# Tuning a minibinder against GreA

GreA is a bacterial transcription elongation factor that helps backtracked RNA polymerase resume its work. The binding site considered here is built from several strands, the loops around them and a small piece of helix.

Target sequence: MAKNELFLTRAGYKKLQDELDHLKKVKRKELSKAIGEAIAEGDLKENAGYDTAKNLQGMNEARIRQVESILSWAKIIEDVKVNEAEICVGSYVHMVNIDTKDEVKYRLLSGAEADIDNDEISYESPVGVALMGHKEKDIVEIEVHAGKLKYKILKISREKC

The starting binder, 81 residues long: QMNIAKLLILTKKMALDSKDPEDKEFATNFYKRFNKGFIRLYFDGPASDTSEEQRMIKLKEGGISLEEHELAIRKVIEFLQ

Backbone model:
Amino acid sequence: MAKNELFLTRAGYKKLQDELDHLKKVKRKELSKAIGEAIAEGDLKENAGYDTAKNLQGMNEARIRQVESILSWAKIIEDVKVNEAEICVGSYVHMVNIDTKDEVKYRLLSGAEADIDNDEISYESPVGVALMGHKEKDIVEIEVHAGKLKYKILKISREKC
Amino acid sequence: QMNIAKLLILTKKMALDSKDPEDKEFATNFYKRFNKGFIRLYFDGPASDTSEEQRMIKLKEGGISLEEHELAIRKVIEFLQ
Repeated sequence: MAKNELFLTRAGYKKLQDELDHLKKVKRKELSKAIGEAIAEGDLKENAGYDTAKNLQGMNEARIRQVESILSWAKIIEDVKVNEAEICVGSYVHMVNIDTKDEVKYRLLSGAEADIDNDEISYESPVGVALMGHKEKDIVEIEVHAGKLKYKILKISREKC
Repeated sequence: QMNIAKLLILTKKMALDSKDPEDKEFATNFYKRFNKGFIRLYFDGPASDTSEEQRMIKLKEGGISLEEHELAIRKVIEFLQ
């Protein structure tokens, strides 16, 4: 039996709440208006504006349901008590690829909020899954397509270094 | 045989150790982009998203064409001789 736990930072939770409000109060209304305007132009097969607006409406409603689900299941990382000696949700991890000597620093967050351009990676990713529970000085093997990479954990923290 | 891990490692060695300035520059630029695509593939997505087609799509988002990938393999093999 699989357990389904979703963790967000408090800031990430608020950001998704703000997105949800925008999707419901602004985009939903804009799309309804766009659909109505397309209908008013005619019902014949050359109504690409209607088809586009309906598609975007469907995507908007799907995103609304997705965000509502995320927010209903989410636990706040800042409220979770953790063993700081082990990699867990919200950890900042500094590690080195043993073979290339490249050092990387990432924070493990949910895919719902992680932004790789801000050095945030998903704890659901292959590397994220492989890192969970490890301690400083551990060597973690990650299986890539037909090969293995090895990272050594240099430092684990709860605050950005 | 040449897999993602070996190509990553050997391209880095070529960038550091090649005596041919053009090959050194090629390997340096290729490694930077390949490593970025690798990070996006294995650090940013859920573990269940691991099909070979998805991996190649993610690598292309790092800016590496299939032709460039194949060229890098050839250059690495030559470097090892």

On the target, Met95, Tyr106, Ile121, Val127, Val144, Leu149 and Tyr151 form a largely hydrophobic surface. Around it lie the acidic Asp99, Asp102, Asp117 and Glu124, and a loop carrying His145 and Ala146.

Every structure and outcome below comes from computation, with nothing measured in the lab. Each trial mutates the best design so far, called the reference, and is compared with it.

## 1. I4G/K12R/F43L

The binder's Ile4 has no steady target contact, Lys12 forms a salt bridge with target Asp102, and Phe43 nestles among target Tyr106, Ile121, Val127 and Tyr151. What happens when all three change?

The variant ranks worse and cannot be placed reliably on GreA. Leucine may fill the hydrophobic surface less well than an aromatic ring, and glycine may loosen the first helix, but the three effects cannot be separated.

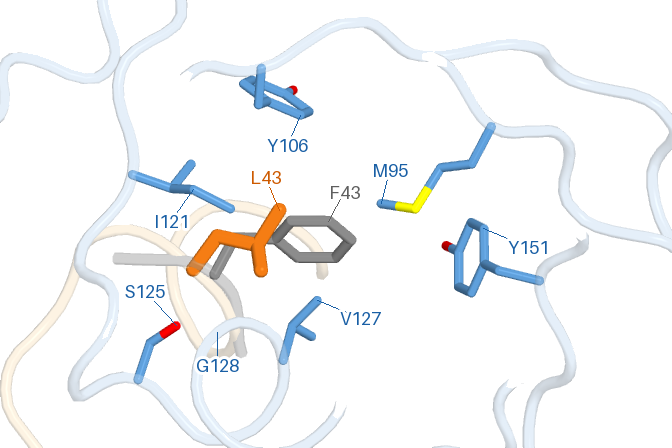
F43L overlaid on the reference pose, with the old side chain gray, the new one orange and target residues, including Tyr106, Ile121, Val127 and Tyr151, blue. In every panel, a dashed line is a polar contact in that particular model; the text follows the consensus of the predictions, so the two can differ.

## 2. F38A

Phe38, in the binder's second helix, rests against target Leu149. What does trimming it to a methyl group do?

Predicted binding is weaker, and no dependable bound arrangement emerges. Alanine is probably too small to support the local packing, whether against the target or within the binder.

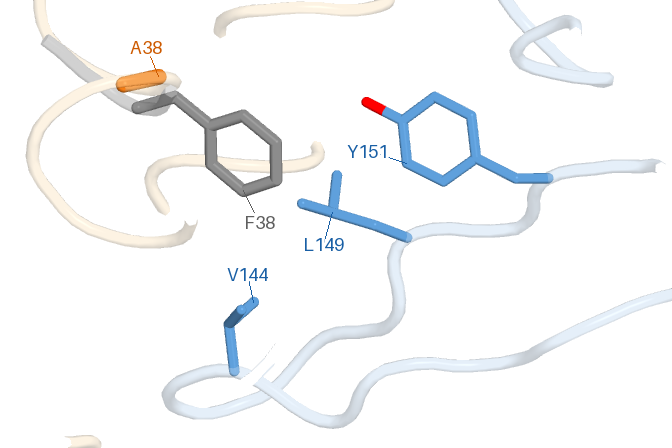
F38A beside target Val144, Leu149 and Tyr151.

## 3. N3T/G45P/A47P

These are all binder loop positions. Asn3 touches target Ala146, while Gly45 and Ala47 make backbone hydrogen bonds with target Ser125 and Glu124, respectively. How do a threonine and two prolines fare?

The ranking hardly moves, so the starting design remains the reference. Thr3 only grazes Ala146, Pro45 leans on Ser125, and Pro47 has no lasting contact. Several backbone hydrogen bonds disappear, consistent with proline lacking an amide hydrogen and restricting the chain's shape. A stiffer loop might offset that loss.

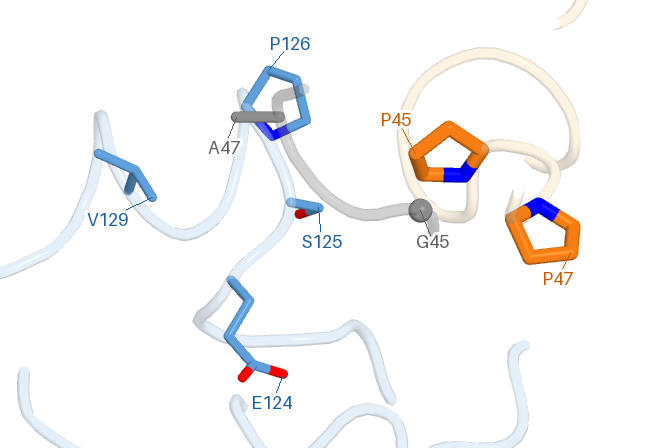
G45P and A47P near target Glu124, Ser125 and Pro126.

## 4. I4D

Ile4 sits at the start of the binder's first helix, without a steady partner on GreA. Does an acidic side chain there make a difference?

This design ranks far better and becomes the reference. Asp4 makes a backbone-to-backbone hydrogen bond with target Ala146, which binder Phe38 now also touches. Binder Gly45 loses its bond to target Ser125, and binder Arg55 lets go of target His145. Since the new bond uses the backbone, the side chain probably acts indirectly: aspartate suits the beginning of a helix and may hold this one in position.

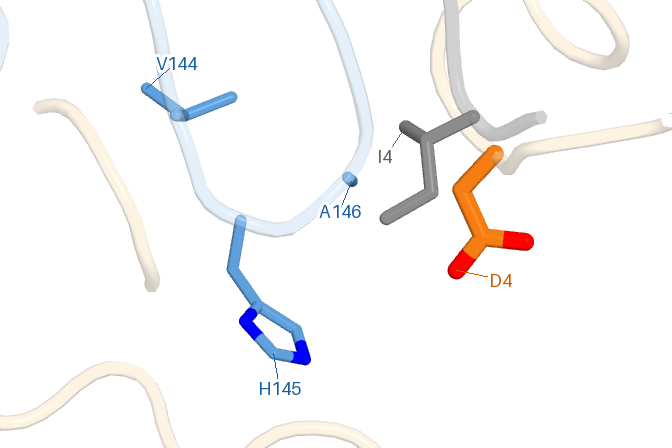
I4D next to target Val144, His145 and Ala146.

## 5. A5V

Next along the binder's helix, Ala5 bonds to the backbone of target Ala146 and touches target Gly147. What comes of adding two carbons?

Predicted binding is stronger, and A5V is carried forward. Val5 keeps the hydrogen bond and spreads its contacts across target Ala146, Gly147, Lys148 and Leu149. Its compact, branched side chain seems to fill space that alanine leaves open.

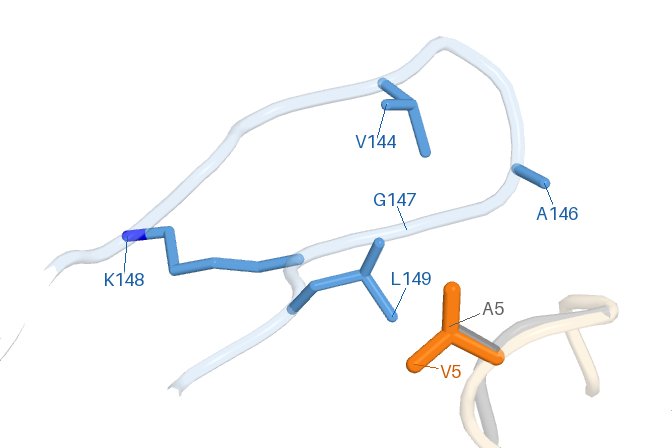
A5V against target Ala146, Gly147, Lys148 and Leu149.

## 6. S51A

Ser51, in the binder's third helix, makes no consistent contact with GreA. Does removing its hydroxyl matter?

The two designs rank about level, and the mutation is not kept. Binder Ala51 and Gln54 now meet target His145, and binder Tyr42 reaches target Leu149, but binder Ala47 loses its backbone bond to target Glu124. The gains and the loss may cancel.

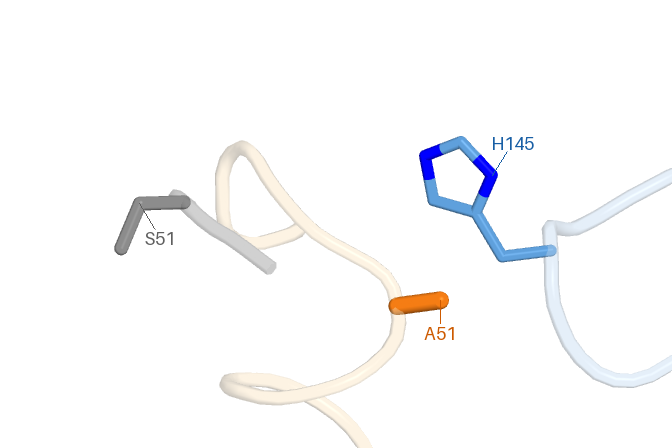
S51A near target His145, with the earlier binder overlaid on the new pose.

## 7. V5I

The binder's Val5 lies along the target stretch from Ala146 to Leu149. What does one more carbon do?

Isoleucine ranks worse, so valine stays. Ile5 touches the same four residues and keeps the backbone bond, leaving the drop unexplained by the contacts.

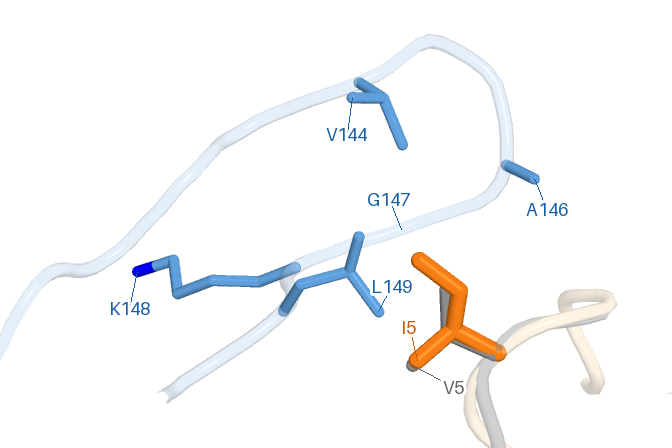
V5I alongside target Ala146, Gly147, Lys148 and Leu149.

## 8. K12E

Lys12, in the binder's first helix, lies against target Thr100 and pairs with target Asp102. How does the design respond to reversing its charge?

Predicted binding is far weaker, with no trustworthy placement of the binder. The likely cause is repulsion, since glutamate brings a negative charge toward a patch that already holds target Asp99 and Asp102.

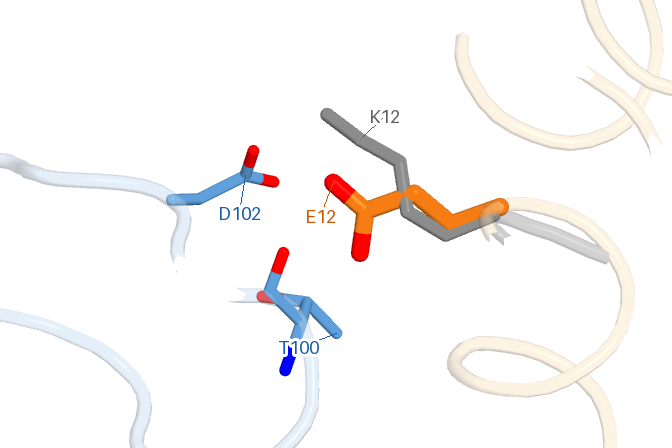
K12E overlaid on the reference pose, beside target Thr100 and Asp102.

## 9. V5K/P46K/E52W

Binder Val5 fits against target Ala146 through Leu149, loop residue Pro46 brushes target Glu124 and Ser125, and Glu52 in the third helix contacts target His145. What about two lysines and a tryptophan in their places?

The combination ranks far worse, and its bound position is uncertain. A long, charged lysine plausibly suits valine's snug spot poorly, though a looser loop or the bulky tryptophan could also be responsible.

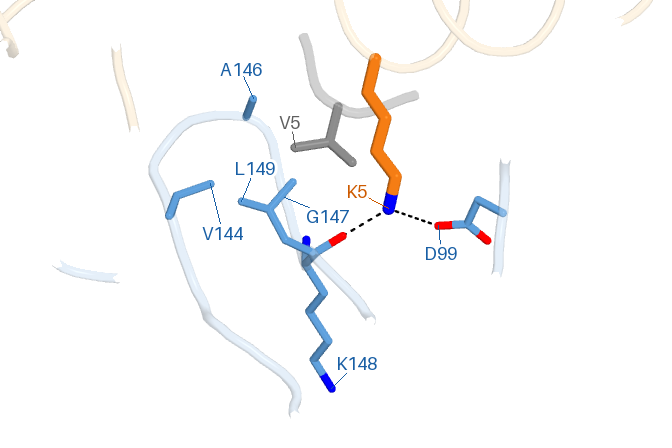
V5K with target Asp99, Val144 and Ala146 through Leu149.

## 10. F38I/D44G/S51A

Binder Phe38 contacts target Leu149, Asp44 at the end of the second helix skims target Ile116, Ser122 and Ser125, and Ser51 has no steady partner. How do three smaller residues compare?

Together they rank better and form the new reference. Ile38 has no stable target contact here, Gly44 skims the same residues as before, and Ala51 meets target His145. Binder Arg40 and Tyr42 gain contacts with target Ile116 and Leu149, respectively, while binder Ala47 loses its bond to target Glu124.

S51A alone made little difference, which points to the other two mutations or to the combination. Removing a negative charge near an acidic surface is one possible contribution.

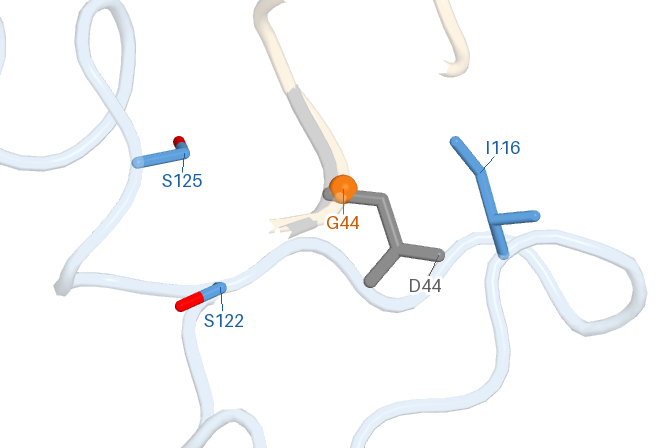
D44G near target Ile116, Ser122 and Ser125.

## 11. V5I

In the updated reference, binder Val5 touches target Ala146, Gly147 and Leu149. How does isoleucine do in this setting?

Predicted binding is essentially unchanged, and valine is retained. Ile5 reproduces those contacts and the backbone bond to Ala146. Comparison with trial 7 suggests that a mutation's cost can depend on the surrounding sequence.

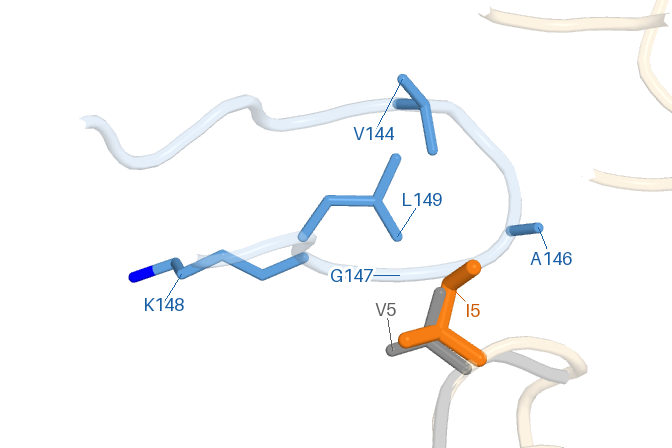
V5I facing target Ala146, Gly147 and Leu149.

## 12. Y42M/D49L/Q54E

Tyr42, in the binder's second helix, lies against target Val144, Ala146 and Leu149. Its backbone bonds to target Ser125 and Val127, and its hydroxyl to the backbone of Ala146. Binder Asp49 has no regular contact, and binder Gln54 just reaches target His145. What follows from replacing all three?

The design ranks far worse and yields no convincing complex. Losing the well-connected tyrosine is the likeliest cause, since methionine has neither ring nor hydroxyl, but the other mutations may contribute.

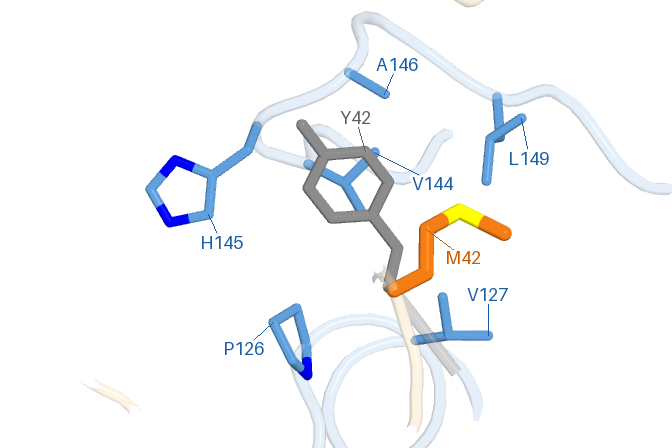
Y42M among target Val127, Val144, Ala146 and Leu149.

## 13. Y42F/K58Q

Phenylalanine keeps the ring of binder Tyr42 without the hydroxyl that bonds to target Ala146. Lys58, in the binder's third helix, makes only glancing contact with that same alanine. Where does this pair land?

Predicted binding is much weaker. Phe42 keeps the backbone bond to target Val127 and finds hydrophobic partners in target Val127, Ile142, Val144 and Leu149, but the bonds to target Ala146 and Ser125 are gone. Binder Arg40 also loses its salt bridge with target Asp117, and binder Phe43 its bond to target Ser122. The hydroxyl may keep this whole helix aligned, although K58Q cannot be ruled out.

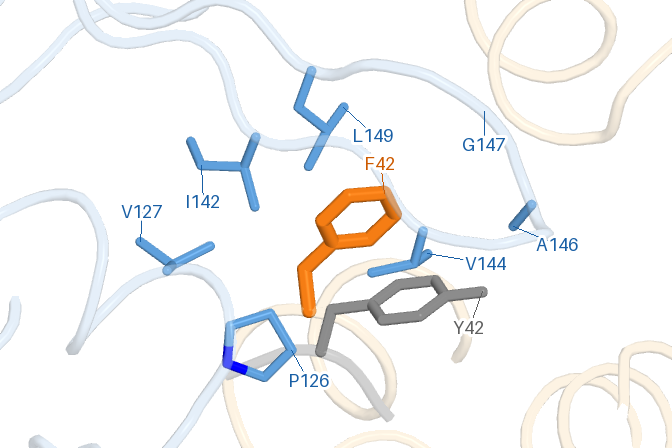
Y42F with target Val127, Ile142, Val144, Ala146 and Leu149.

## 14. Y31F/K58I

Tyr31, in the binder's second helix, touches target Thr100 and hydrogen-bonds to target Asp102, while binder Lys58 grazes target Ala146. What if both become nonpolar?

The pair ranks better, and both mutations join the reference. Phe31 keeps only the Thr100 contact, and Ile58 stays marginal. In the binder's first helix, Asp4, Val5 and Leu8 gain contacts with target Ala146, Lys148 and Thr100, respectively. Binder Lys12 loses its salt bridge to Asp102, and binder Ile39 parts from target Ile116.

Closer seating of the first helix may outweigh these losses, though neither mutation can be credited alone. The salt bridge appears dispensable, which supports repulsion as the trouble with K12E.

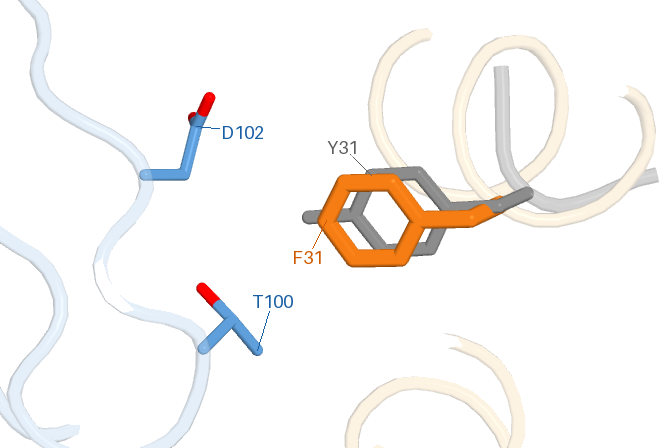
Y31F beside target Thr100 and Asp102.

## 15. F43I

Binder Phe43 is surrounded by target Met95, Tyr106, Ile121, Val127 and Tyr151, and its backbone bonds to target Ser122 and Ser125. How does a different hydrophobic residue serve?

It ranks far worse, and the binder has no well-defined position on GreA. As a lone mutation, this shows that hydrophobicity is not enough here. The pocket probably needs the reach and flat face of the ring.

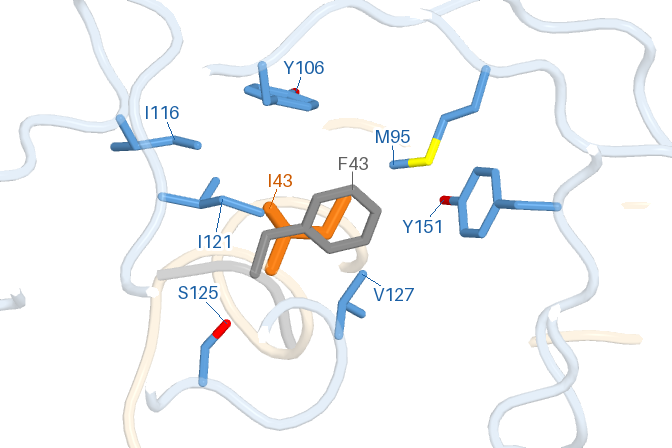
F43I amid target Met95, Tyr106, Ile121, Val127 and Tyr151.

## 16. F31V/Y42I/F43R

Three binder rings change at once: Phe31 on target Thr100, Tyr42 by target Val144, Ala146 and Leu149, and Phe43 in the hydrophobic pocket. What is the effect?

Predicted binding comes out far weaker. Val31 has no steady contact, and Ile42 retains hydrophobic partners but loses the bonds to target Ala146 and Ser125. Arg43 lies along target Tyr106, Ile116 and Ile121, missing much of the pocket. New hydrogen bonds from binder Gln54 to the backbone of target His145 and Ala146 apparently cannot make up for the lost aromatic packing and a charge on a greasy surface.

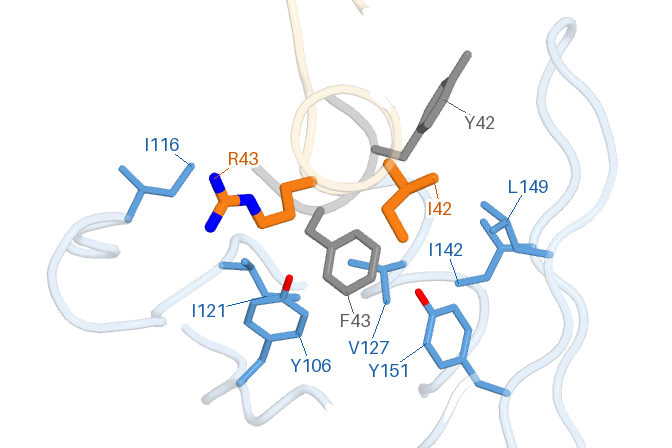
F43R and Y42I with target Tyr106, Ile121, Val127, Leu149 and Tyr151.

## 17. V5I/G45P

Binder Val5 spans target Ala146 through Leu149, and loop residue Gly45 lightly touches target Ser122, Ser125 and Pro126. How do isoleucine and proline perform together?

The variant ranks worse than the reference. Ile5 matches valine's contacts, Pro45 brushes only Ser122, and binder Tyr42 loses its backbone bond to Ser125. Proline may distort the loop, but V5I has also ranked worse alone, so either could be responsible.

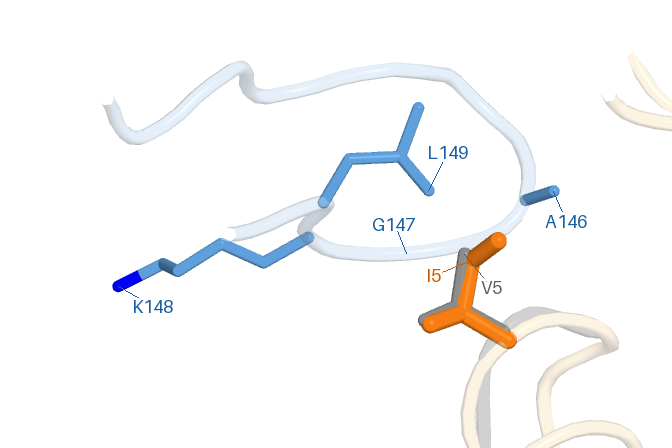
V5I next to target Ala146, Gly147, Lys148 and Leu149.

## 18. Q54H

Gln54, in the binder's third helix, rests on target His145. Does a histidine change anything?

The ranking is about the same, and the reference stands. His54 makes the same contact, suggesting that this edge of the interface accepts either polar side chain.

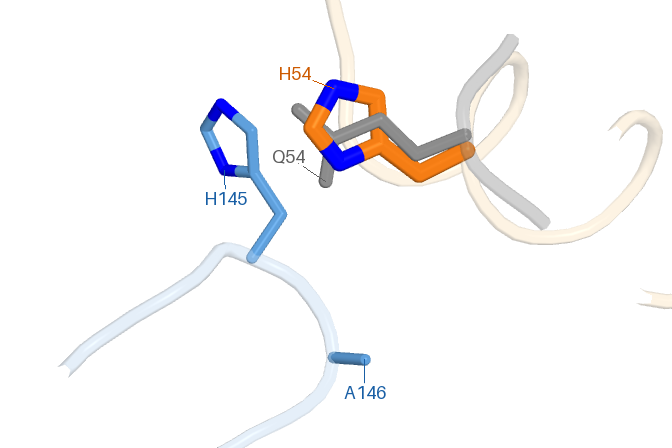
Q54H near target His145 and Ala146.

## The best design and what GreA wants

The best design is the one from trial 14, which carries I4D/A5V/Y31F/F38I/D44G/S51A/K58I. It ranks far better than the start, and its interface is predicted with confidence.

Final sequence: QMNDVKLLILTKKMALDSKDPEDKEFATNFFKRFNKGIIRLYFGGPASDTAEEQRMIILKEGGISLEEHELAIRKVIEFLQ

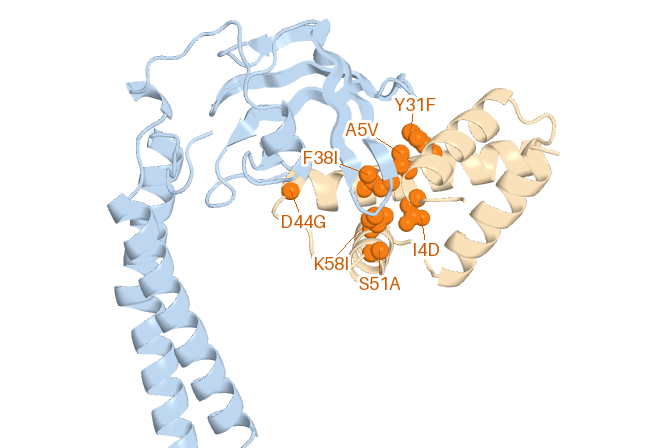
The final complex, with GreA pale blue, the binder pale orange and side chains that differ from the start as orange spheres.

The predictions favor an interface centered on two aromatic residues in the binder's second helix. Phe43 fills the pocket lined by target Met95, Tyr106, Ile121, Val127 and Tyr151. Tyr42 covers target Val144 and Leu149 while bonding to the backbone of target Ala146. Every variant lacking either ranks lower, though only position 43 is tested alone.

The binder's first helix supplies a second grip on the target's Ala146 loop, where the predictions prefer aspartate at position 4 and a compact valine at 5. The best design also keeps Lys12 and Arg40 near the target's acidic rim, with hydrophobic Phe31 on target Thr100 and Ile38 on target Leu149. Binder positions 51 and 54 tolerate the modest swaps tried alone.

On the binder, the predictions argue against a negative charge at 12, alanine at 38, residues larger than valine at 5, and giving up the ring at 43 or the tyrosine at 42. Prolines at 45 and 47 bring no predicted benefit in the combinations tried.